# Substitutions in a minibinder against a Bacillus DUF4268 protein

The binder covers a surface of the Bacillus DUF4268 domain-containing protein that spans a helix rich in nonpolar side chains, an adjoining loop, and strands mixing charged and aromatic residues.

Target sequence: MNTYVVTEETEGWRYLDEIIKQTIYAGSDKQSAFDCNVDTEKSRLILDVWFNGRVIKSFSRSFEKEWILFFDQLAITKHEIQDYSEKLCKAQETLRLIDGAQEI

The starting binder, a 79-residue helical minibinder: SPELEEAVRIISQFPKGMRALENLIEAAQAGDPEAVNDRTRELSRVIQYLVWKGDDPETYRRLTKAHSVIYEALEEASQ

Folding the sequences together gives this model.
């Protein structure tokens, strides 16, 4: 059974980069969750799909735009993670060499 | 992979992006599938935040492409 949680994130006014968060829907009705919308450019929505205490999918929606899936849980094994780790570490090492040269 | 290197470069130009990438790499080095998923979600959320705060279509295009490259690398590893 999936639980849908929609959180509105709104730009605050009290300090730089303030974000005010408010849950505007929480329940099992998918249509009710995806019917949520924003009426200002200062706000956006995050919709999380919960299953067995974990977020398995996340969507975002900005003013006058459609929902965008930005996270979908993947079944990944320990073996597969080693290959992924090596690729990411190599890419990050290349970036660090470039940054080091720029600092000299 | 030149595409992955470029994606890492683009995201790392943003402090929040660089921090999220470092956390993802740490989770991957630990070999913890649940942590990798958690850090991938956080990276994706950070990128969506940066796209939302950015007013520049070019920044949106670059970040969205970089995100897809990172995600595809994980998806390929999981298959």

All structures and binding outcomes here come from computation, and none has been measured. Each design modifies the reference, meaning the best design so far. Target residues are always labelled as such; all others belong to the binder.

## Design 1: V8->M/K53->R

What follows from methionine in helix 1 and arginine in a loop?

Prediction: The pair is advantageous and becomes the reference. M8 keeps valine's contact with target A91 and also reaches target Q92. R53 retains the salt bridge to target E11 and adds packing against it. Either longer side chain could explain the gain.

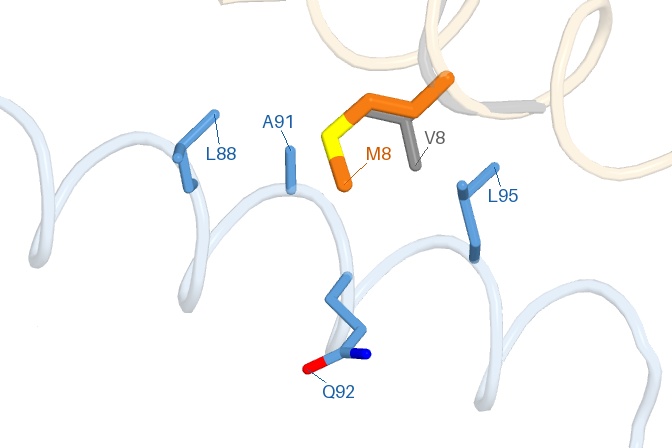
V8->M beside target A91 and Q92, with the old side chain gray, the new orange and target residues blue. Throughout, dashed lines are the polar contacts of just the one model drawn; only those that persist from model to model count as bonds in the text.

## Design 2: R9->V/W52->T/L74->V

How do three smaller, branched side chains fare?

Prediction: Modelled affinity decreases sharply. Loop residue W52 rests against target I19, S43 and R44, whereas threonine hardly reaches the surface. V9 and V74 keep their predecessors' partners, so losing the broad ring is the likeliest cause.

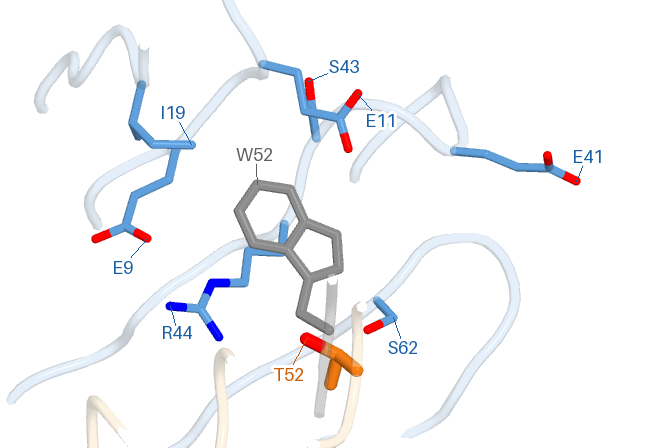
W52->T with target I19, S43 and R44.

## Design 3: R9->Y/E34->D

What do tyrosine in helix 1 and a shorter acid in helix 3 do?

Prediction: The design is superior by the score, and both substitutions carry forward. Y9 still touches target L95, and D34 still pairs with target R54. E5 gains a hydrogen bond to target T94, but the substituted residues' own contacts offer no explanation.

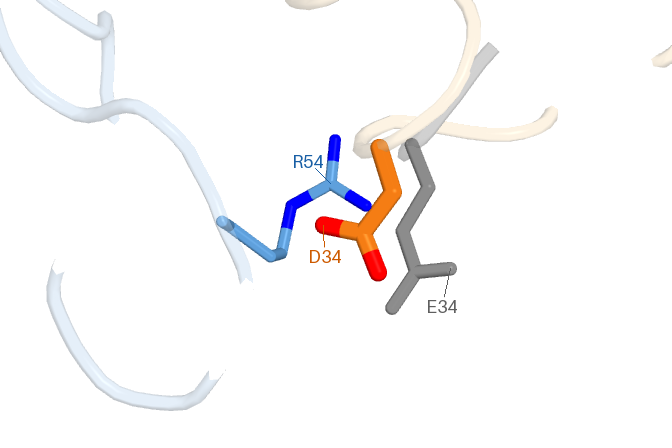
E34->D beside target R54.

## Design 4: G31->L

Does a side chain at this loop position matter?

Prediction: Computed affinity increases, making this the reference. Glycine only grazes the target, while leucine lies against target K78, I81 and Q82, plausibly burying more nonpolar surface.

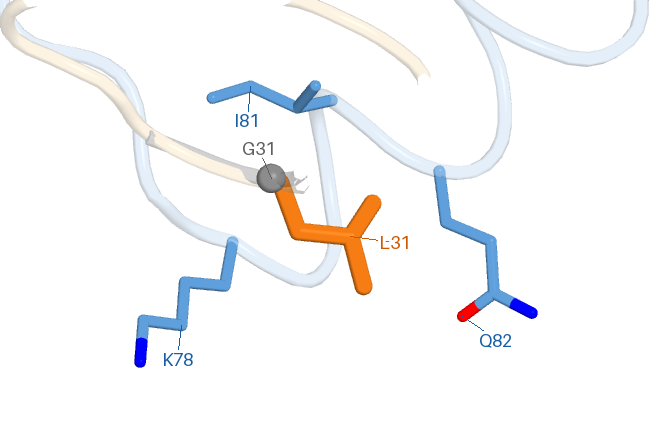
G31->L with target K78, I81 and Q82.

## Design 5: R45->Y/Y49->S/S78->A

What if helix 3's tyrosine moves one turn and helix 4 loses a hydroxyl?

Prediction: The combination is advantageous and is kept. R45 paired with target E9 but sat near the like-charged target K21. Y45 hydrogen-bonds to both and still contacts target I46 and F70, possibly relieving repulsion. Position 49 trades packing on target I19 for a hydrogen bond to target R44, while A78 makes little contact. No substitution can be credited alone.

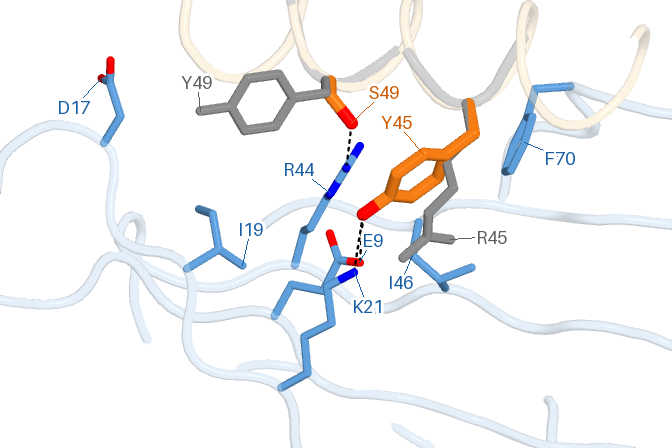
R45->Y/Y49->S with target E9, K21, R44 and F70.

## Design 6: D38->T/S49->D

How does relocating an acid along helix 3 turn out?

Prediction: It is tolerated, leaving the reference unchanged. T38 gives up a salt bridge to target R54, while D49 replaces a hydrogen bond to target R44 with a salt bridge. The effects may cancel.

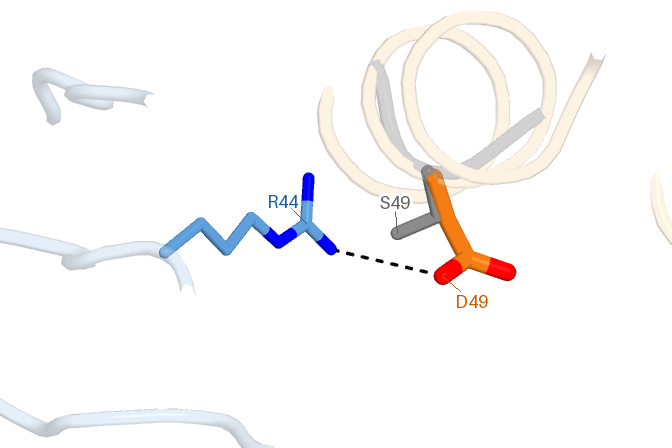
S49->D beside target R44.

## Design 7: Y9->F/A28->R/R53->K

What comes of arginine in helix 2 alongside two conservative substitutions?

Prediction: The set is severely damaging. A28 sits against target S85; arginine instead meets target I81, Y84 and L88, perhaps crowding that helix. K53 keeps target E11 but loses target D17 and I19, and F9 stays on target L95. The blame may be shared.

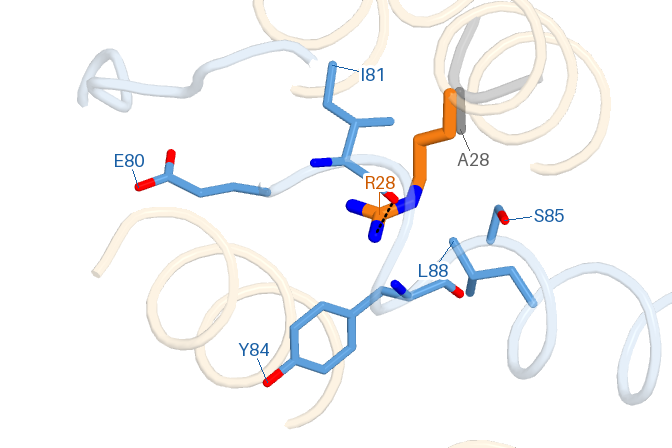
A28->R with target I81, Y84, S85 and L88.

## Design 8: Y9->H/Y45->L/Q79->F

How does leucine in helix 3 fare with new rings near both ends?

Prediction: The design is inferior by the score. L45 still touches target I46 and F70 but cannot hydrogen-bond to target E9 and K21, a plausible cost. H9 remains on target L95, and the terminal F79 finds no lasting partner.

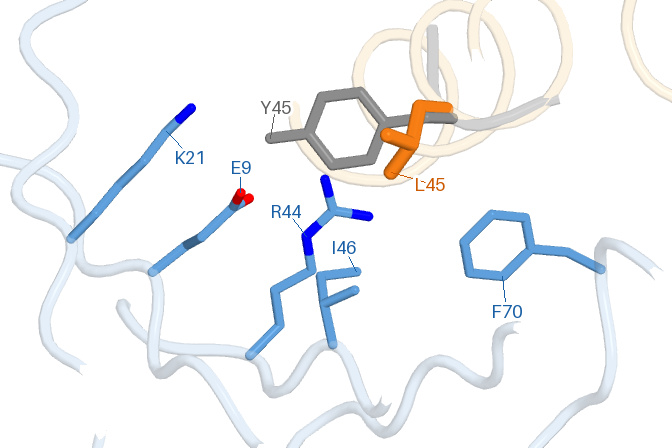
Y45->L with target E9, K21, I46 and F70.

## Design 9: L31->G/T40->V

What if the loop glycine returns, with valine in helix 3?

Prediction: Expected affinity is about unchanged, and the reference stays. G31 loses leucine's packing on target K78, I81 and Q82, while V40 touches target F71 as threonine did. Given design 4, valine may compensate, though the contacts do not show how.

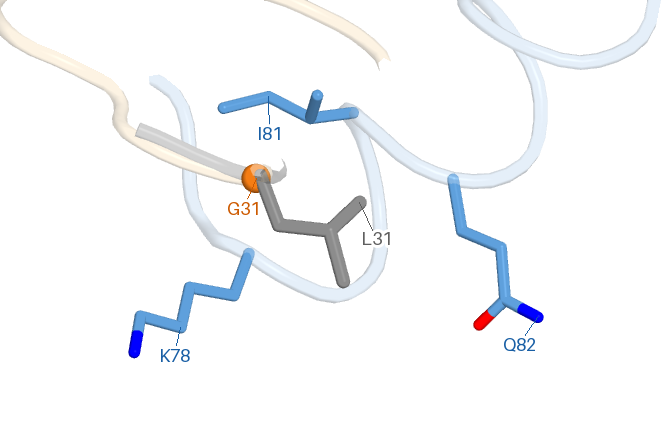
L31->G with target K78, I81 and Q82.

## Design 10: Y9->F/L24->A/N37->Y

What happens when helices 1, 2 and 3 change together?

Prediction: The result is far inferior by the score. N37 hydrogen-bonds to the backbone of target L74. Tyrosine bonds to that of target V55 instead, and the binder shifts, perhaps to fit the ring. Position 24 makes little contact either way, and F9 keeps target L95.

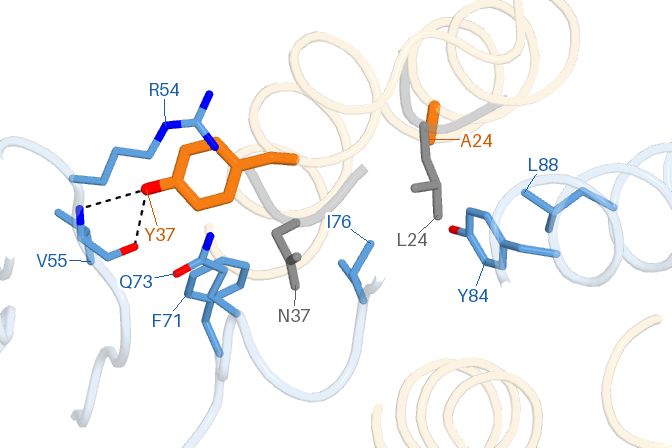
N37->Y/L24->A with target V55, F71, Q73 and Y84.

## Design 11: E5->D

Does the length of this helix 1 acid matter?

Prediction: Shortening it is tolerated but not carried forward. Aspartate still touches target T94, losing the hydrogen bond to it and the contact with target A91. Both therefore seem dispensable.

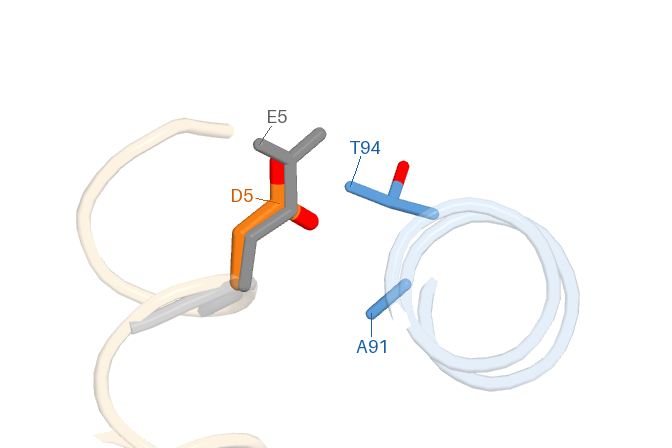
E5->D beside target A91 and T94.

## Design 12: Y45->I/Y71->H/A77->F

What results from replacing two tyrosines and adding phenylalanine to helix 4?

Prediction: Modelled affinity decreases. Of tyrosine's partners, I45 keeps only target F70, and H71 lets go of target D72 and L74. F77 spreads beyond target Y84 to its neighbours. As in design 8, losing Y45's hydrogen bonds may contribute.

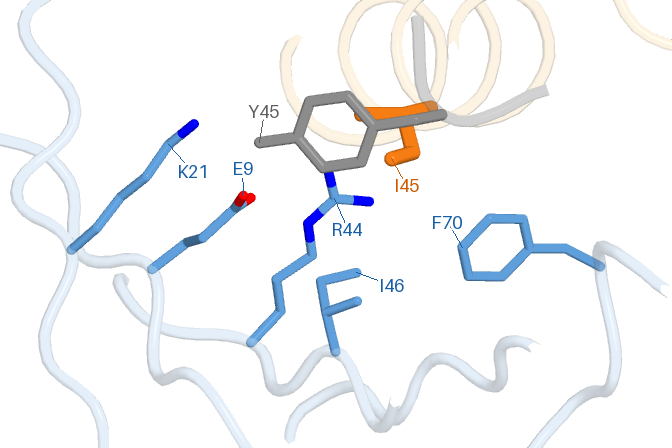
Y45->I with target E9, K21, I46 and F70.

## Design 13: A28->L

How does leucine compare with alanine in helix 2?

Prediction: It is damaging. Besides target S85, leucine touches target I81, Y84 and L88, yet elsewhere L4 loses target A91 and binder L74 loses target I76. The added bulk may disturb the wider fit.

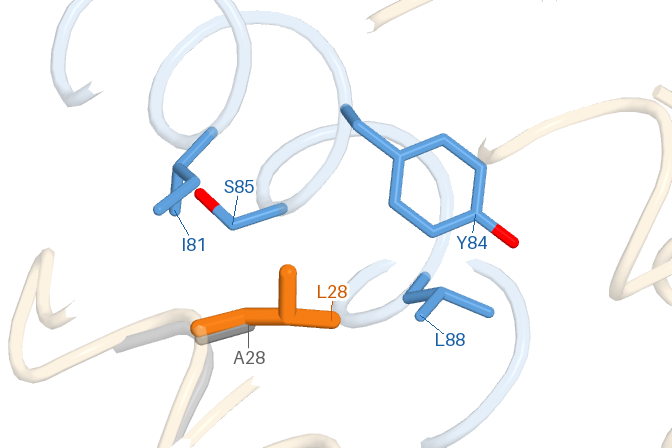
A28->L with target I81, Y84, S85 and L88.

## Design 14: A28->Q/D38->T/A77->V

What about glutamine there, with substitutions in helices 3 and 4?

Prediction: Computed affinity decreases steeply. Q28 meets the same residues as leucine, possibly adding the cost of burying an amide. T38 forfeits the salt bridge to target R54, and V77 adds contact with target E80. Their shares cannot be separated.

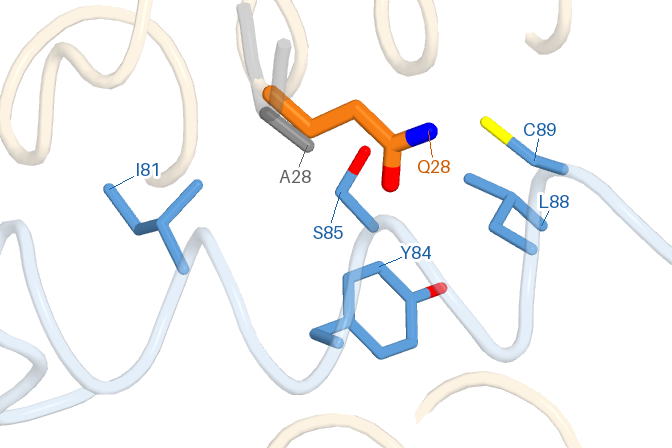
A28->Q with target I81, Y84, S85 and L88.

## Design 15: A28->I

How does isoleucine alone fare at this position?

Prediction: It is inferior by the score. It reaches leucine's partners, and binder L74 again loses target I76, while the I70 backbone loses its hydrogen bond to target Y84. Size seems to be the common problem.

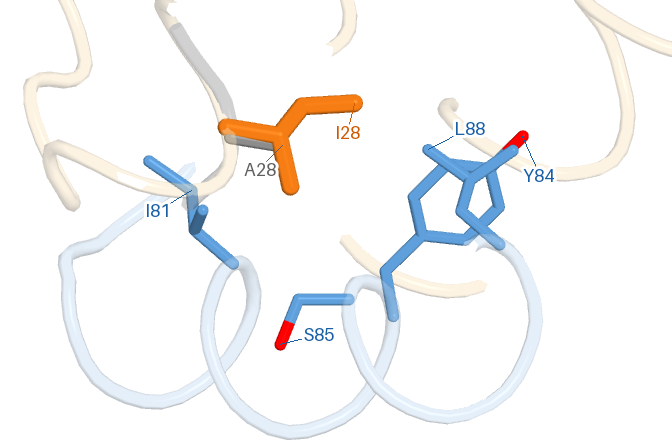
A28->I with target I81, Y84, S85 and L88.

## Design 16: R41->I/Y71->R

What if helix 3 loses an arginine and helix 4 gains one?

Prediction: The pair is strongly damaging. I41 preserves packing on target V55 and F71, but not the salt bridge to target D48 or the hydrogen bond to target S58. R71 keeps tyrosine's contacts, which points to position 41 as the likelier cause.

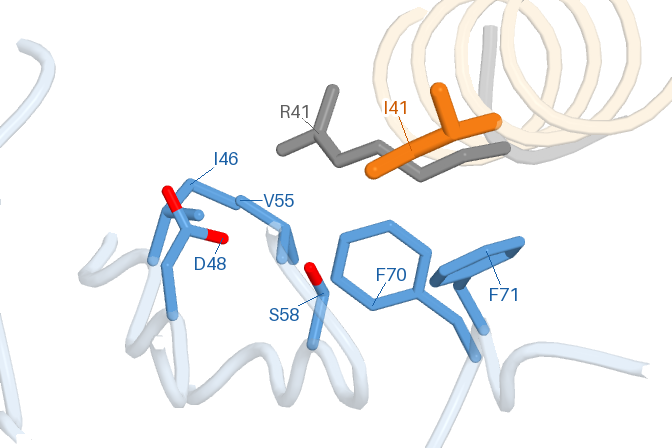
R41->I with target D48, V55, S58 and F71.

## Design 17: L4->M/Q48->H/Y71->M

What do methionines in helices 1 and 4 do alongside histidine in helix 3?

Prediction: Expected affinity increases, and all three enter the reference. H48 keeps glutamine's hydrogen bond to target S60 and contact with target F70, and now also packs against that serine, which may help. M4 loses target K87, and M71 has no stable contact, so Y71's hold on target D72 and L74 appears unnecessary.

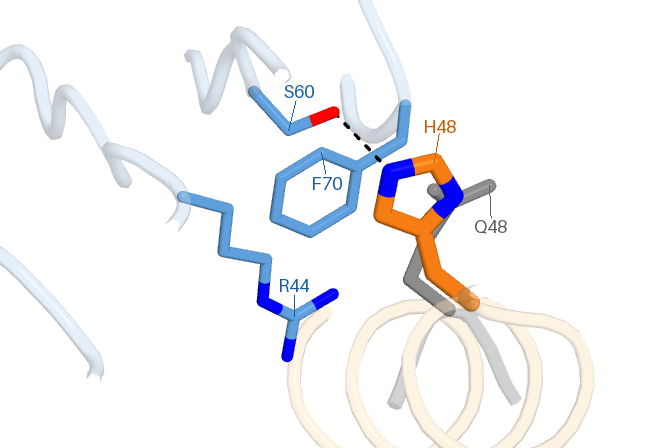
Q48->H with target R44, S60 and F70.

## Design 18: A78->N

How does an amide fare at the end of helix 4?

Prediction: Modelled affinity decreases. Asparagine keeps alanine's contact with target I76 and adds target E80, so the contacts leave the decline unexplained.

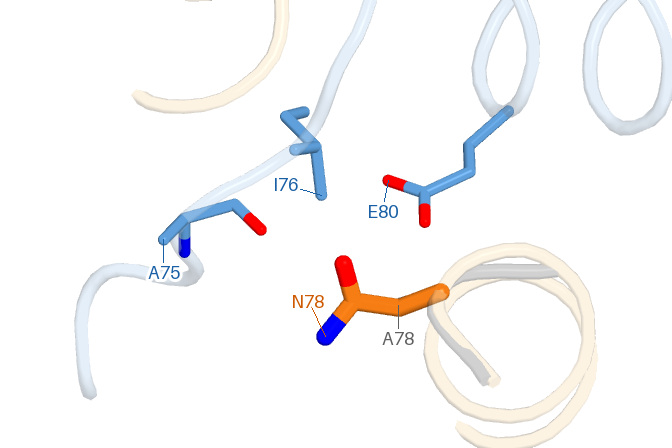
A78->N with target A75, I76 and E80.

## Design 19: E5->R/N37->R/L74->G

What follows from two arginines and a glycine within helices?

Prediction: The design is far inferior by the score. R37 lacks asparagine's hydrogen bond to the target L74 backbone. G74 gives up packing on target L74, I76 and Y84 and may loosen helix 4. R5 exchanges target A91 for target I98. Any of these could contribute.

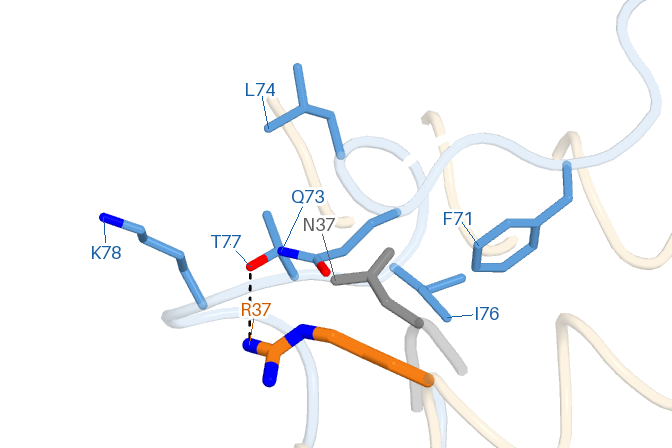
N37->R with target Q73, L74 and I76.

## The best design

Design 17 is the best overall, far superior to the start by the score, and its interface is predicted with confidence. It carries L4->M/V8->M/R9->Y/G31->L/E34->D/R45->Y/Q48->H/Y49->S/K53->R/Y71->M/S78->A.

Final sequence: SPEMEEAMYIISQFPKGMRALENLIEAAQALDPDAVNDRTRELSYVIHSLVWRGDDPETYRRLTKAHSVIMEALEEAAQ

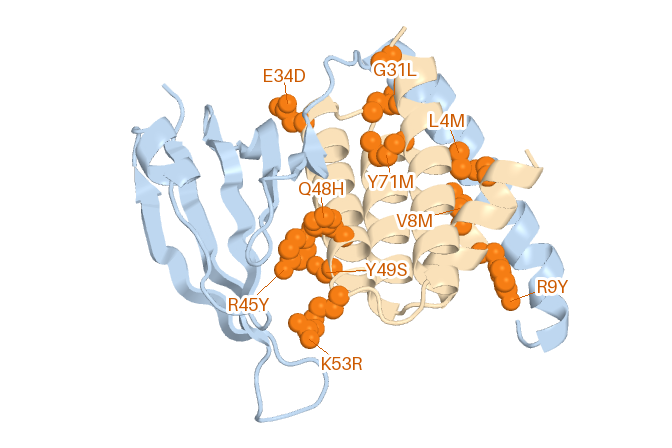
The final complex, with the target pale blue, the binder pale orange and substituted side chains as orange spheres.

## What this target wants from a binder

Along the target's helix and adjoining loop, the predictions favor nonpolar side chains: M4, M8, I25, L31 and binder L74. They also favor alanine at 28, where every larger residue tried belongs to an inferior design despite touching more of the target, and alanine over asparagine at 78.

Across the strands, they favor side chains that combine packing with polar bonds: R41 at target D48 and S58, Y45 at target E9 and K21, and H48 at target S60. An acid at 34 and a base at 53 complement target R54 and E11.

The predictions argue against aliphatic replacements at 41 or 45, bulky replacements for the backbone-binding N37, and shrinking W52 or binder L74. These warnings are less certain than the one about position 28, because each rests on designs with several substitutions.